# Reshaping a minibinder against a Kingella DUF1311 protein

Our target was a DUF1311 domain-containing protein from Kingella.

Target sequence: MKKRATIALVFALIAGSAQANTPAAESEYDPRDYPKMTQCFNAAEQANNGILADFDAQDCYQDEISRQEKRMNAALAKLNARKPAQKAQLKREQARWLNKRKADSDKEFEGPATNGYGVMLKMTADRADALEKRLAR

Starting binder: MEFFKTEPKELTISEVEKFLEAYIKKATNPELKKDLENLLLNARRLKKTGFDKKVSDDDGSLEATGKILNDEERKERRAKAIVKEFRELAEKL

Backbone model:
């Protein structure tokens, strides 16, 4: 049993690195409740004889990532309108964030695809949250 | 007999569905029959969305990439995965 940061990498961590398997799921815990994605998983499982097929799970993740991207983009648009002096800086910050999301998720796509989409979802929801908080300041 | 030499390179989901119905009747291995039945369910689910274009499973587009796919791209990718699994299961008959 392995610990997180990803499966191959993290098994060093517990024993100085204990066990080499799927503790990667634990290192990227996302405490948010995604009720529409949960509903998507349940519906797909029911439609497939009680088995959640990999492509169904991937689609459910992609739908939620898209919802979180809409949140993020709406917050960006409001920040650009309300704080136009920061627009160029915010654009650079967003470009760097997108590069980091790609880099982090690419590492996880070397394993199960849902780990990669899980990283994308968590990072995108985190970014949307941060931008919304920035708006409230 | 090698299915690869004689089967069309492209298949529709409707064609796959018809082959699966026939193969389920022929299959004697219970695990193979269960896999064929599950694939038939997946083919029928995709067909209900209206997708029934000819697809090939051999163009390398099945790999996960992190790109967020639109609805048509998802259907096409699923169709290609169904065709790929169909060919793999057919070899076990």

Every structure and change in binding described here was predicted, not measured.

## G66Y and R74Y

We began with two tyrosines. The binder's loop residue Gly66 grazed the target's Phe109, Tyr117 and Met120, while Arg74, in its third helix, met the target's Asp59 and Gln62 and formed a salt bridge with Asp63.

Think of this pair as a large predicted downgrade to binding. The design could not be placed reliably. Perhaps Arg74's charge was missed, or the loop had no room for a ring.

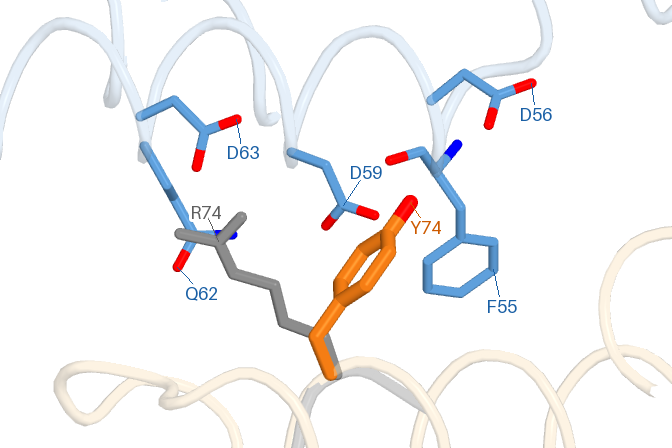
R74Y, laid onto the earlier pose, with the old side chain gray, the new one orange, and target residues including Asp59, Gln62 and Asp63 blue. Here and below, any dashes link polar atoms that lie close in one sampled model; a bond that most other predictions lack is treated as absent in the text.

## L69F and F86L

The binder's Leu69, in the loop, hydrogen-bonded through its backbone to the target's Gln62. Phe86, in the binder's third helix, had no lasting contact.

My guess, from the prediction, was that these swaps strengthened binding, and we kept both. Phe69 preserved the backbone bond, and hydrogen bonds appeared from the binder's Lys67 backbone, Arg74 and Arg78 to the target's Tyr117, Gln62 and Phe55 backbone, respectively. Either swap may have settled the binder indirectly.

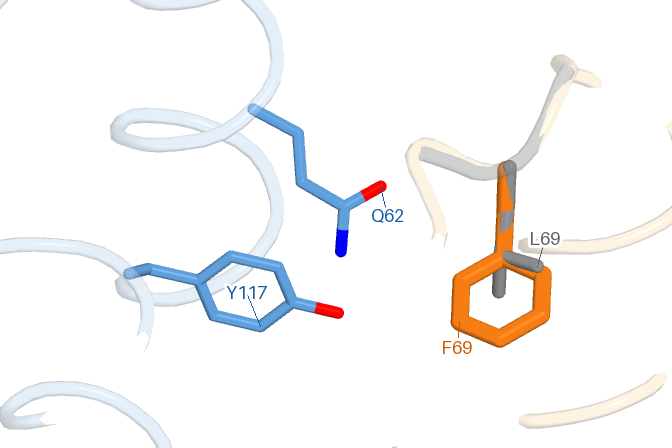
L69F beside the target's Gln62 and Tyr117.

## R45I and L62E

Arg45, in the binder's second helix, rested on the target's Ala47 and paired with its Asp56. The binder's loop residue Leu62 skimmed the target's Phe55.

Our model estimated that the swaps sharply diminished binding. Ile45 only brushed the target's Ala47 and Asn48, and Glu62 made no regular contact. A short hydrocarbon cannot replace a salt bridge, which probably contributed.

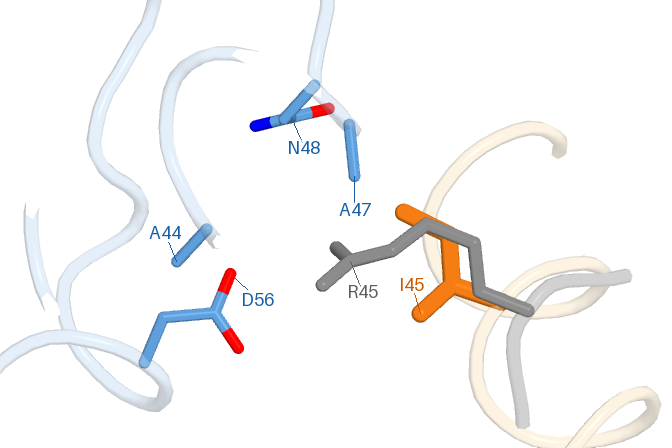
R45I with the target's Ala47, Asn48 and Asp56.

## N38E and R74K

Asn38, in the binder's second helix, lightly touched the target's Asn48. The binder's Arg74 now bridged the target's Asp59 and Asp63 and hydrogen-bonded to Gln62.

Together, these swaps were predicted to strongly disfavor binding. Lys74 kept the Asp63 bridge but lost the Asp59 bridge and the Gln62 bond. Glu38 made no lasting contact, and the binder's Leu41 left the target's Asn48. Charge alone may not suffice: arginine's broad tip can engage more partners than lysine's.

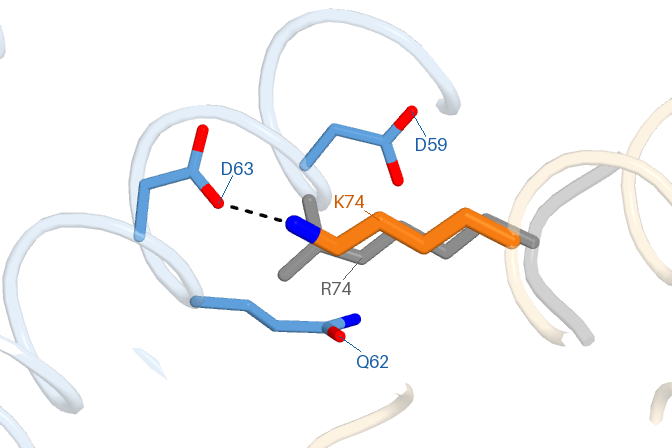
R74K with the target's Asp59, Gln62 and Asp63.

## F69W and R74H

Next we changed the binder's Phe69, whose backbone held the target's Gln62, along with Arg74, the partner of the target's Asp59 and Asp63.

The substitutions greatly reduced predicted affinity, and no trustworthy arrangement emerged. Histidine is shorter than arginine and mostly uncharged, so it probably served those aspartates poorly, though tryptophan's bulk may also have mattered.

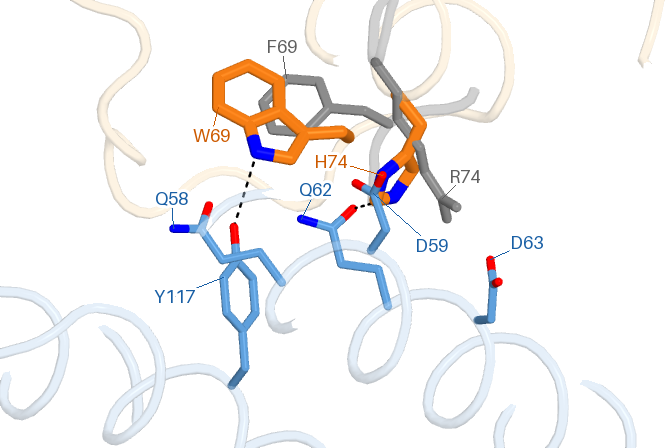
R74H and F69W near the target's Asp59, Gln62, Asp63 and Tyr117.

## F69E and R74M

The same binder positions, which shared the target's Gln62 as a partner, now took glutamate and methionine.

Think of this as a major downgrade in modelled binding, again with no dependable placement. Methionine offers length without charge, and Glu69 added negative charge near an acidic patch. Either could have been responsible.

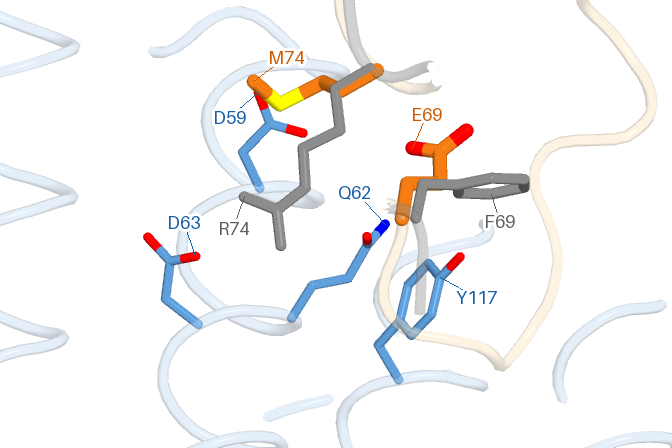
R74M and F69E, laid onto the earlier pose, near the target's Asp59, Gln62, Asp63 and Tyr117.

## N42F and I68T

Asn42, in the binder's second helix, grazed the target's Asn48. The binder's loop residue Ile68 nestled against the target's Gln62, Ile65, Tyr117 and Met120.

My reading of the prediction was that the pair weakened binding. The binder shifted: Phe42 reached the target's Ala53, while Thr68 retained only Gln62 and Ile65. The binder's Gly66 gained a backbone bond to the target's Asp106, but hydrogen bonds to the target's Tyr117 and Gln62 were lost. Threonine may have been too small and polar here.

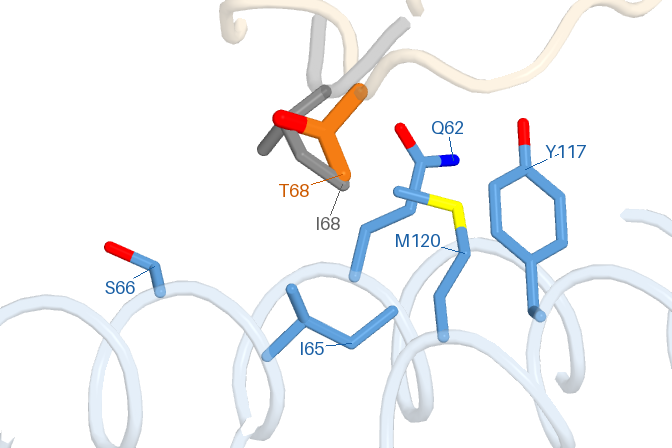
I68T among the target's Gln62, Ile65, Tyr117 and Met120.

## N42Q and E63K

We returned to the binder's Asn42, at the fringe of the target's Asn48, and added its loop residue Glu63, which had no regular partner.

Our model estimated that these swaps boosted binding, and both went forward. Gln42 just brushed the target's Asn48 and Ala53, Lys63 stayed unpaired, and the binder's Leu41 gained the target's Asn49. Those contacts explain little; the added positive charge may have suited this acidic surface.

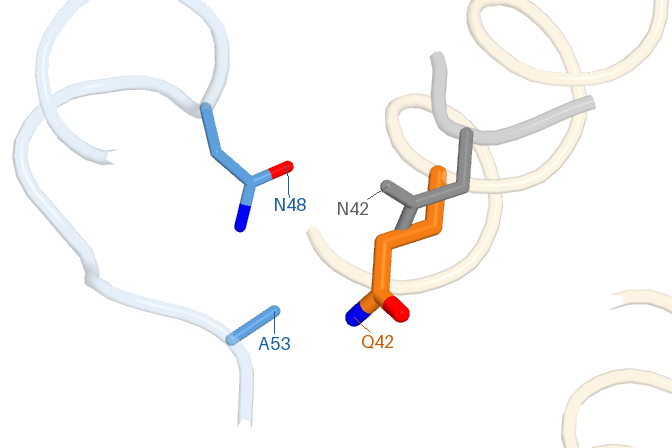
N42Q beside the target's Asn48 and Ala53.

## N38S and R74E

The binder's Asn38 skimmed the target's Asn49 and Ile51, while its Arg74 still engaged the target's Asp59, Gln62 and Asp63.

These changes within the binding region were computed to heavily disfavor binding, and the design could not be positioned with confidence. Glutamate would face like charges in those aspartates, making repulsion the likeliest explanation.

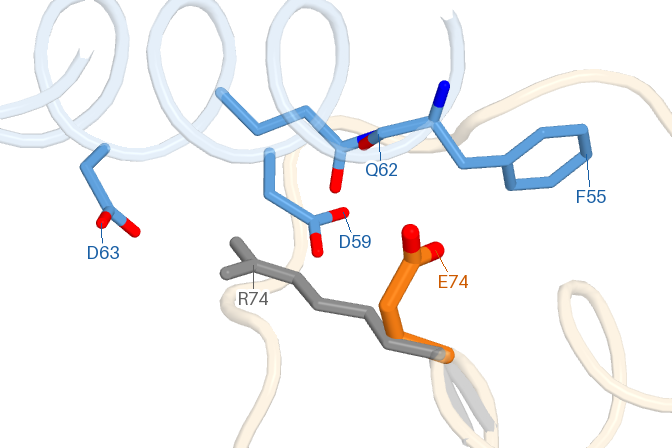
R74E, laid onto the earlier pose, with the target's Asp59, Gln62 and Asp63.

## G60F and R78F

The binder's loop residue Gly60 had no lasting contact. Arg78, in its third helix, lay against the target's Phe55, bonded to that residue's backbone, and formed salt bridges with Asp56 and Asp59.

The substitutions cut predicted affinity steeply. Both new rings met the target's Phe55, but Arg78's polar links vanished, and the binder's Arg74 no longer lay against Asp59. Aromatic contact apparently could not compensate.

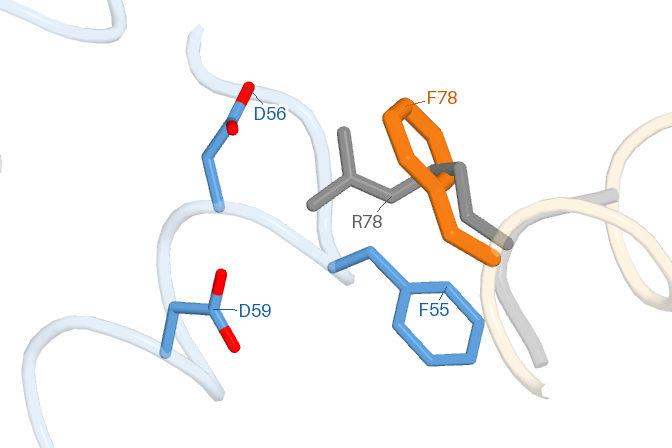
R78F with the target's Phe55, Asp56 and Asp59.

## I68V and F69M

In the binder's loop, Ile68 sat against the target's Gln62 and Ile65, and Phe69 bonded to Gln62 through its backbone.

Think of these modest-looking swaps as a large predicted downgrade. Both positions kept their contacts, and the binder's Arg77 gained a bond to the target's Gln58. But the binder's Lys67 lost the target's Tyr117, and Arg74 lost its Asp59 bridge and Gln62 bond. Smaller side chains may have left the loop less well braced.

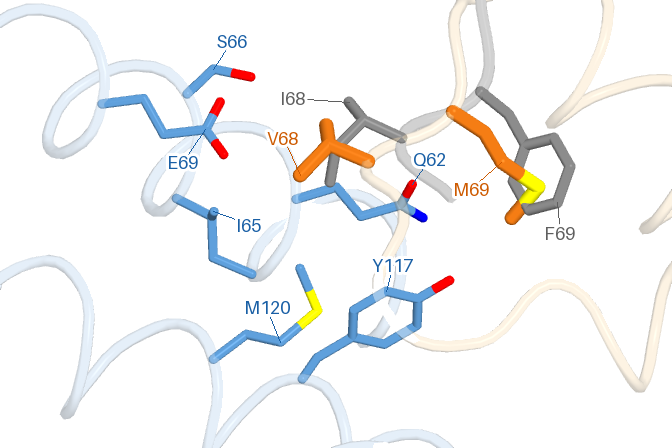
I68V and F69M near the target's Gln62, Ile65, Tyr117 and Met120.

## K67F and I68T

The binder's Lys67 bonded through its backbone to the target's Tyr117, and neighboring Ile68 touched the target's Gln62 and Ile65.

My guess, following the model, was that this weakened binding. Thr68 kept those partners, but Phe67 lost Tyr117 and met the target's Lys102. The binder's Arg74 released the target's Asp59 and Gln62. As in the earlier I68T design, the binder's Gly66 bonded to the target's Asp106, hinting that threonine rearranged the loop.

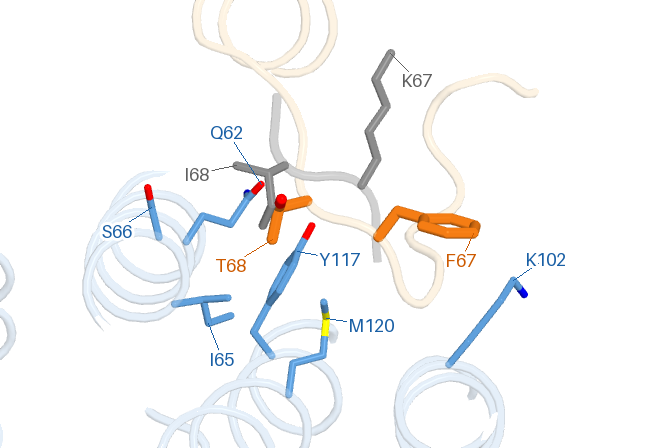
I68T and K67F near the target's Gln62, Ile65, Lys102 and Tyr117.

## N38G and K67Q

Here we paired the binder's Asn38, which grazed the target's Asn49 and Ile51, with Lys67, whose backbone held the target's Tyr117.

Our model estimated that the swaps boosted binding, making this the best design so far. Gly38 had no regular contact, Gln67 preserved the backbone bond, and the binder's Ala64 gained contact with Tyr117. The loop may have seated more snugly, though neither swap can be credited alone.

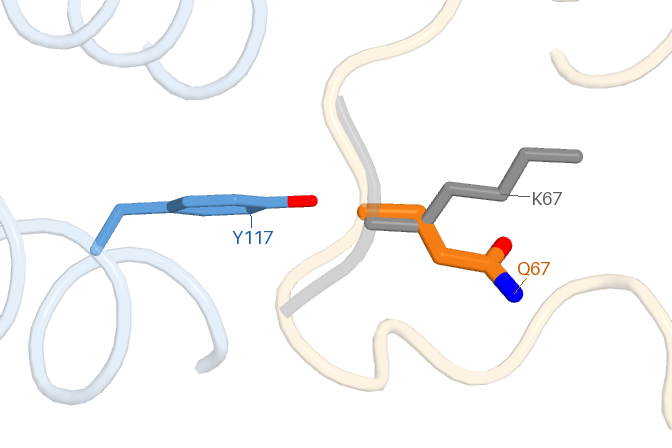
K67Q beside the target's Tyr117.

## L41E and R45K

In the binder's second helix, Leu41 leaned on the target's Asn48 and Asn49. Arg45 touched the target's Ala47, bonded to Asn48 and paired with Asp56.

This combination was predicted to strongly disfavor binding. Glu41 lost contact, and Lys45 kept only a bond to Ala47's backbone. Farther away, the binder's Ala64 left the target's Tyr117. The helix seemed to need leucine's nonpolar surface, arginine's reach, or both.

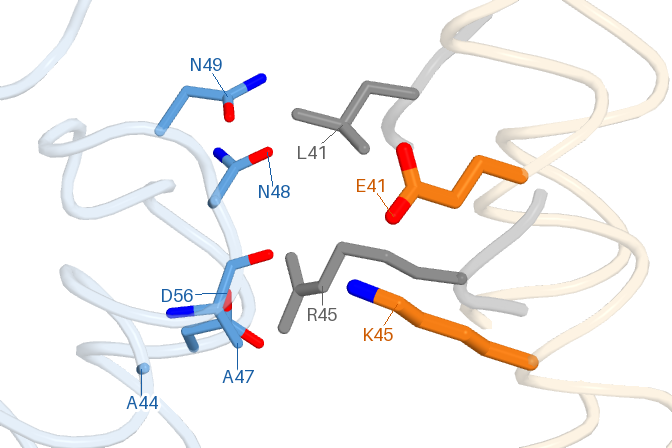
R45K and L41E with the target's Ala47, Asn48, Asn49 and Asp56.

## L41N and R78K

We then changed the binder's Leu41, against the target's Asn48 and Asn49, together with Arg78, which engaged the target's Phe55, Asp56 and Asp59.

The substitutions reduced predicted affinity. Asn41 traded leucine's packing for a hydrogen bond to Asn48. Lys78 retained the salt bridges but lost the bond to Phe55's backbone. Preserving the charge may have limited the damage.

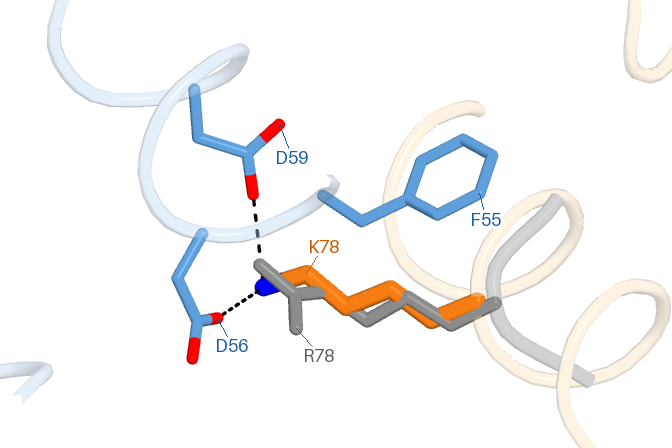
R78K with the target's Phe55, Asp56 and Asp59.

## F69L and R78E

The binder's Phe69, backbone-bonded to the target's Gln62, reverted to leucine. Its Arg78, paired with the target's Asp56 and Asp59, became glutamate.

Think of this as a severe downgrade in predicted binding. Leu69 kept the backbone bond, but Glu78 retained only contact with the target's Phe55. New contacts from the binder's Gln42 and Arg77 probably could not offset placing an acid beside aspartates.

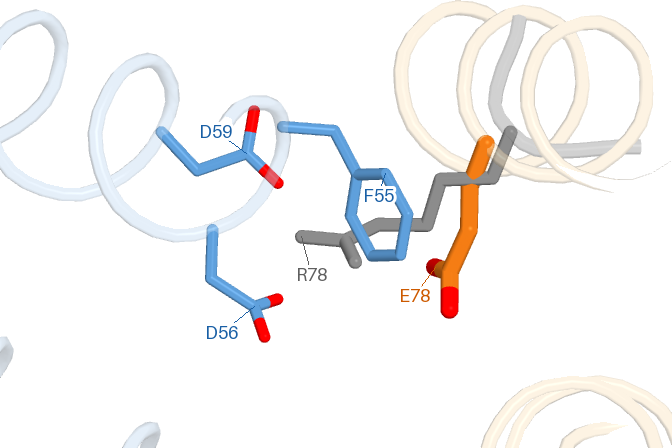
R78E with the target's Phe55, Asp56 and Asp59.

## R45T and K63F

The binder's Arg45 engaged the target's Ala47, Asn48 and Asp56, while its Lys63 just brushed the target's Phe109.

My reading of the model was that these swaps greatly weakened binding. Neither new residue held a contact. The binder's Thr65 reached Phe109, but Ala64 lost the target's Phe109 and Tyr117. Threonine was probably too short, as well as uncharged, to stand in for arginine.

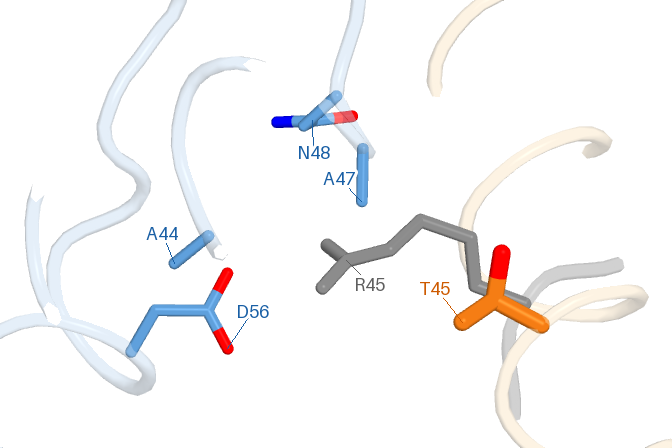
R45T with the target's Ala47, Asn48 and Asp56.

## A64P and F69L

In the binder's loop, Ala64 lay against the target's Phe109 and Tyr117, and Phe69's backbone held the target's Gln62.

Our model estimated that the pair sharply diminished binding. Pro64 kept Phe109 but exchanged Tyr117 for the target's Ala113. Leu69 kept its bond, yet the binder's Gln67 and Arg74 lost theirs to Tyr117 and Gln62. Those bonds had arrived with the L69F design, so the reversion may have mattered alongside proline's rigidity.

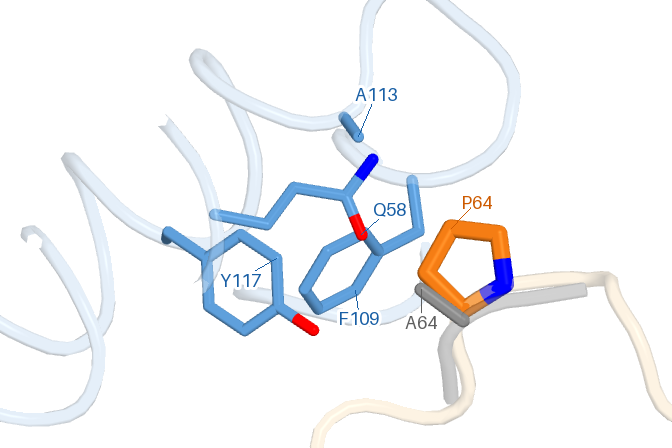
A64P with the target's Phe109, Ala113 and Tyr117.

## R77Y and R78T

In the binder's third helix, Arg77 and Arg78 both touched the target's Phe55, and Arg78 also bridged the target's Asp56 and Asp59.

These swaps were computed to heavily disfavor binding. Tyr77 kept Phe55 and bonded to the target's Gln58, but Thr78 retained only contact with Phe55. Once again, extra neutral contacts seemed a poor exchange for salt bridges.

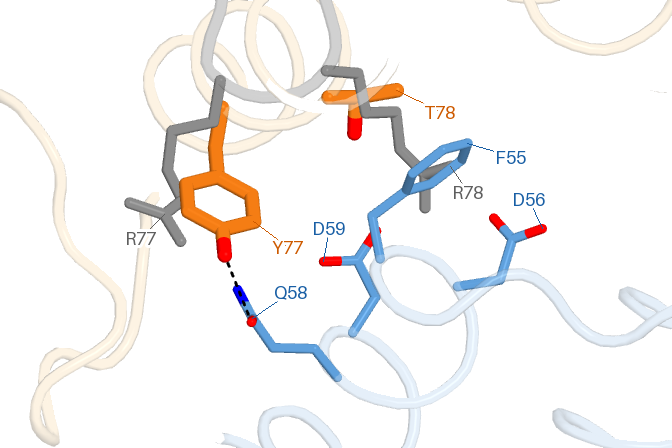
R78T and R77Y with the target's Phe55, Asp56, Gln58 and Asp59.

## What this target wants

The best design overall carried L69F, F86L, N42Q, E63K, N38G and K67Q. Its interface was modelled with confidence, and its predicted binding was far better than at the start.

Final binder: MEFFKTEPKELTISEVEKFLEAYIKKATNPELKKDLEGLLLQARRLKKTGFDKKVSDDDGSLKATGQIFNDEERKERRAKAIVKELRELAEKL

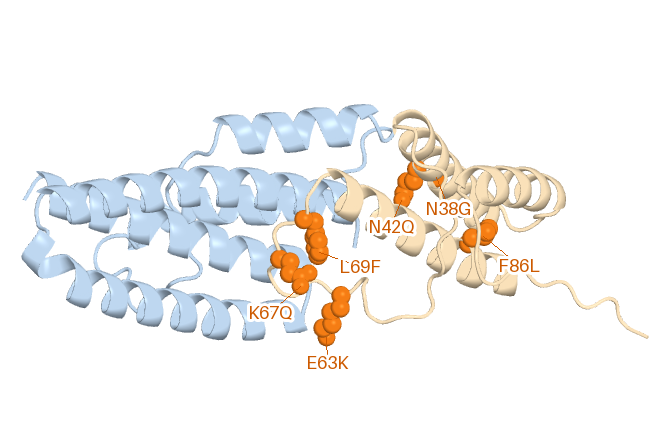
The final complex, with the target pale blue, the binder pale orange, and side chains that differ from the start as orange spheres.

The swaps always came in pairs, so these lessons are inferences. Above all, the predictions favored arginine at binder positions 45, 74 and 78, facing the target's Asp56, Asp59 and Asp63. Every design that replaced one fell back, even with lysine.

Around that core, they favored the binder's nonpolar Leu41 against the target's Asn48 and Asn49, with Arg77 and Ala81 against the target's Phe55. In the binder's loop, they favored small Ala64 by the target's Phe109 and Tyr117, Ile68 against the target's Ile65, and Phe69, with the backbone at binder positions 67 and 69 bonding to the target's Tyr117 and Gln62.

The predicted gains came from swaps that spared the existing side-chain anchors. The models argued against acids facing the aspartates, trading salt bridges for aromatic contact, and shrinking the binder's Ile68 or Phe69.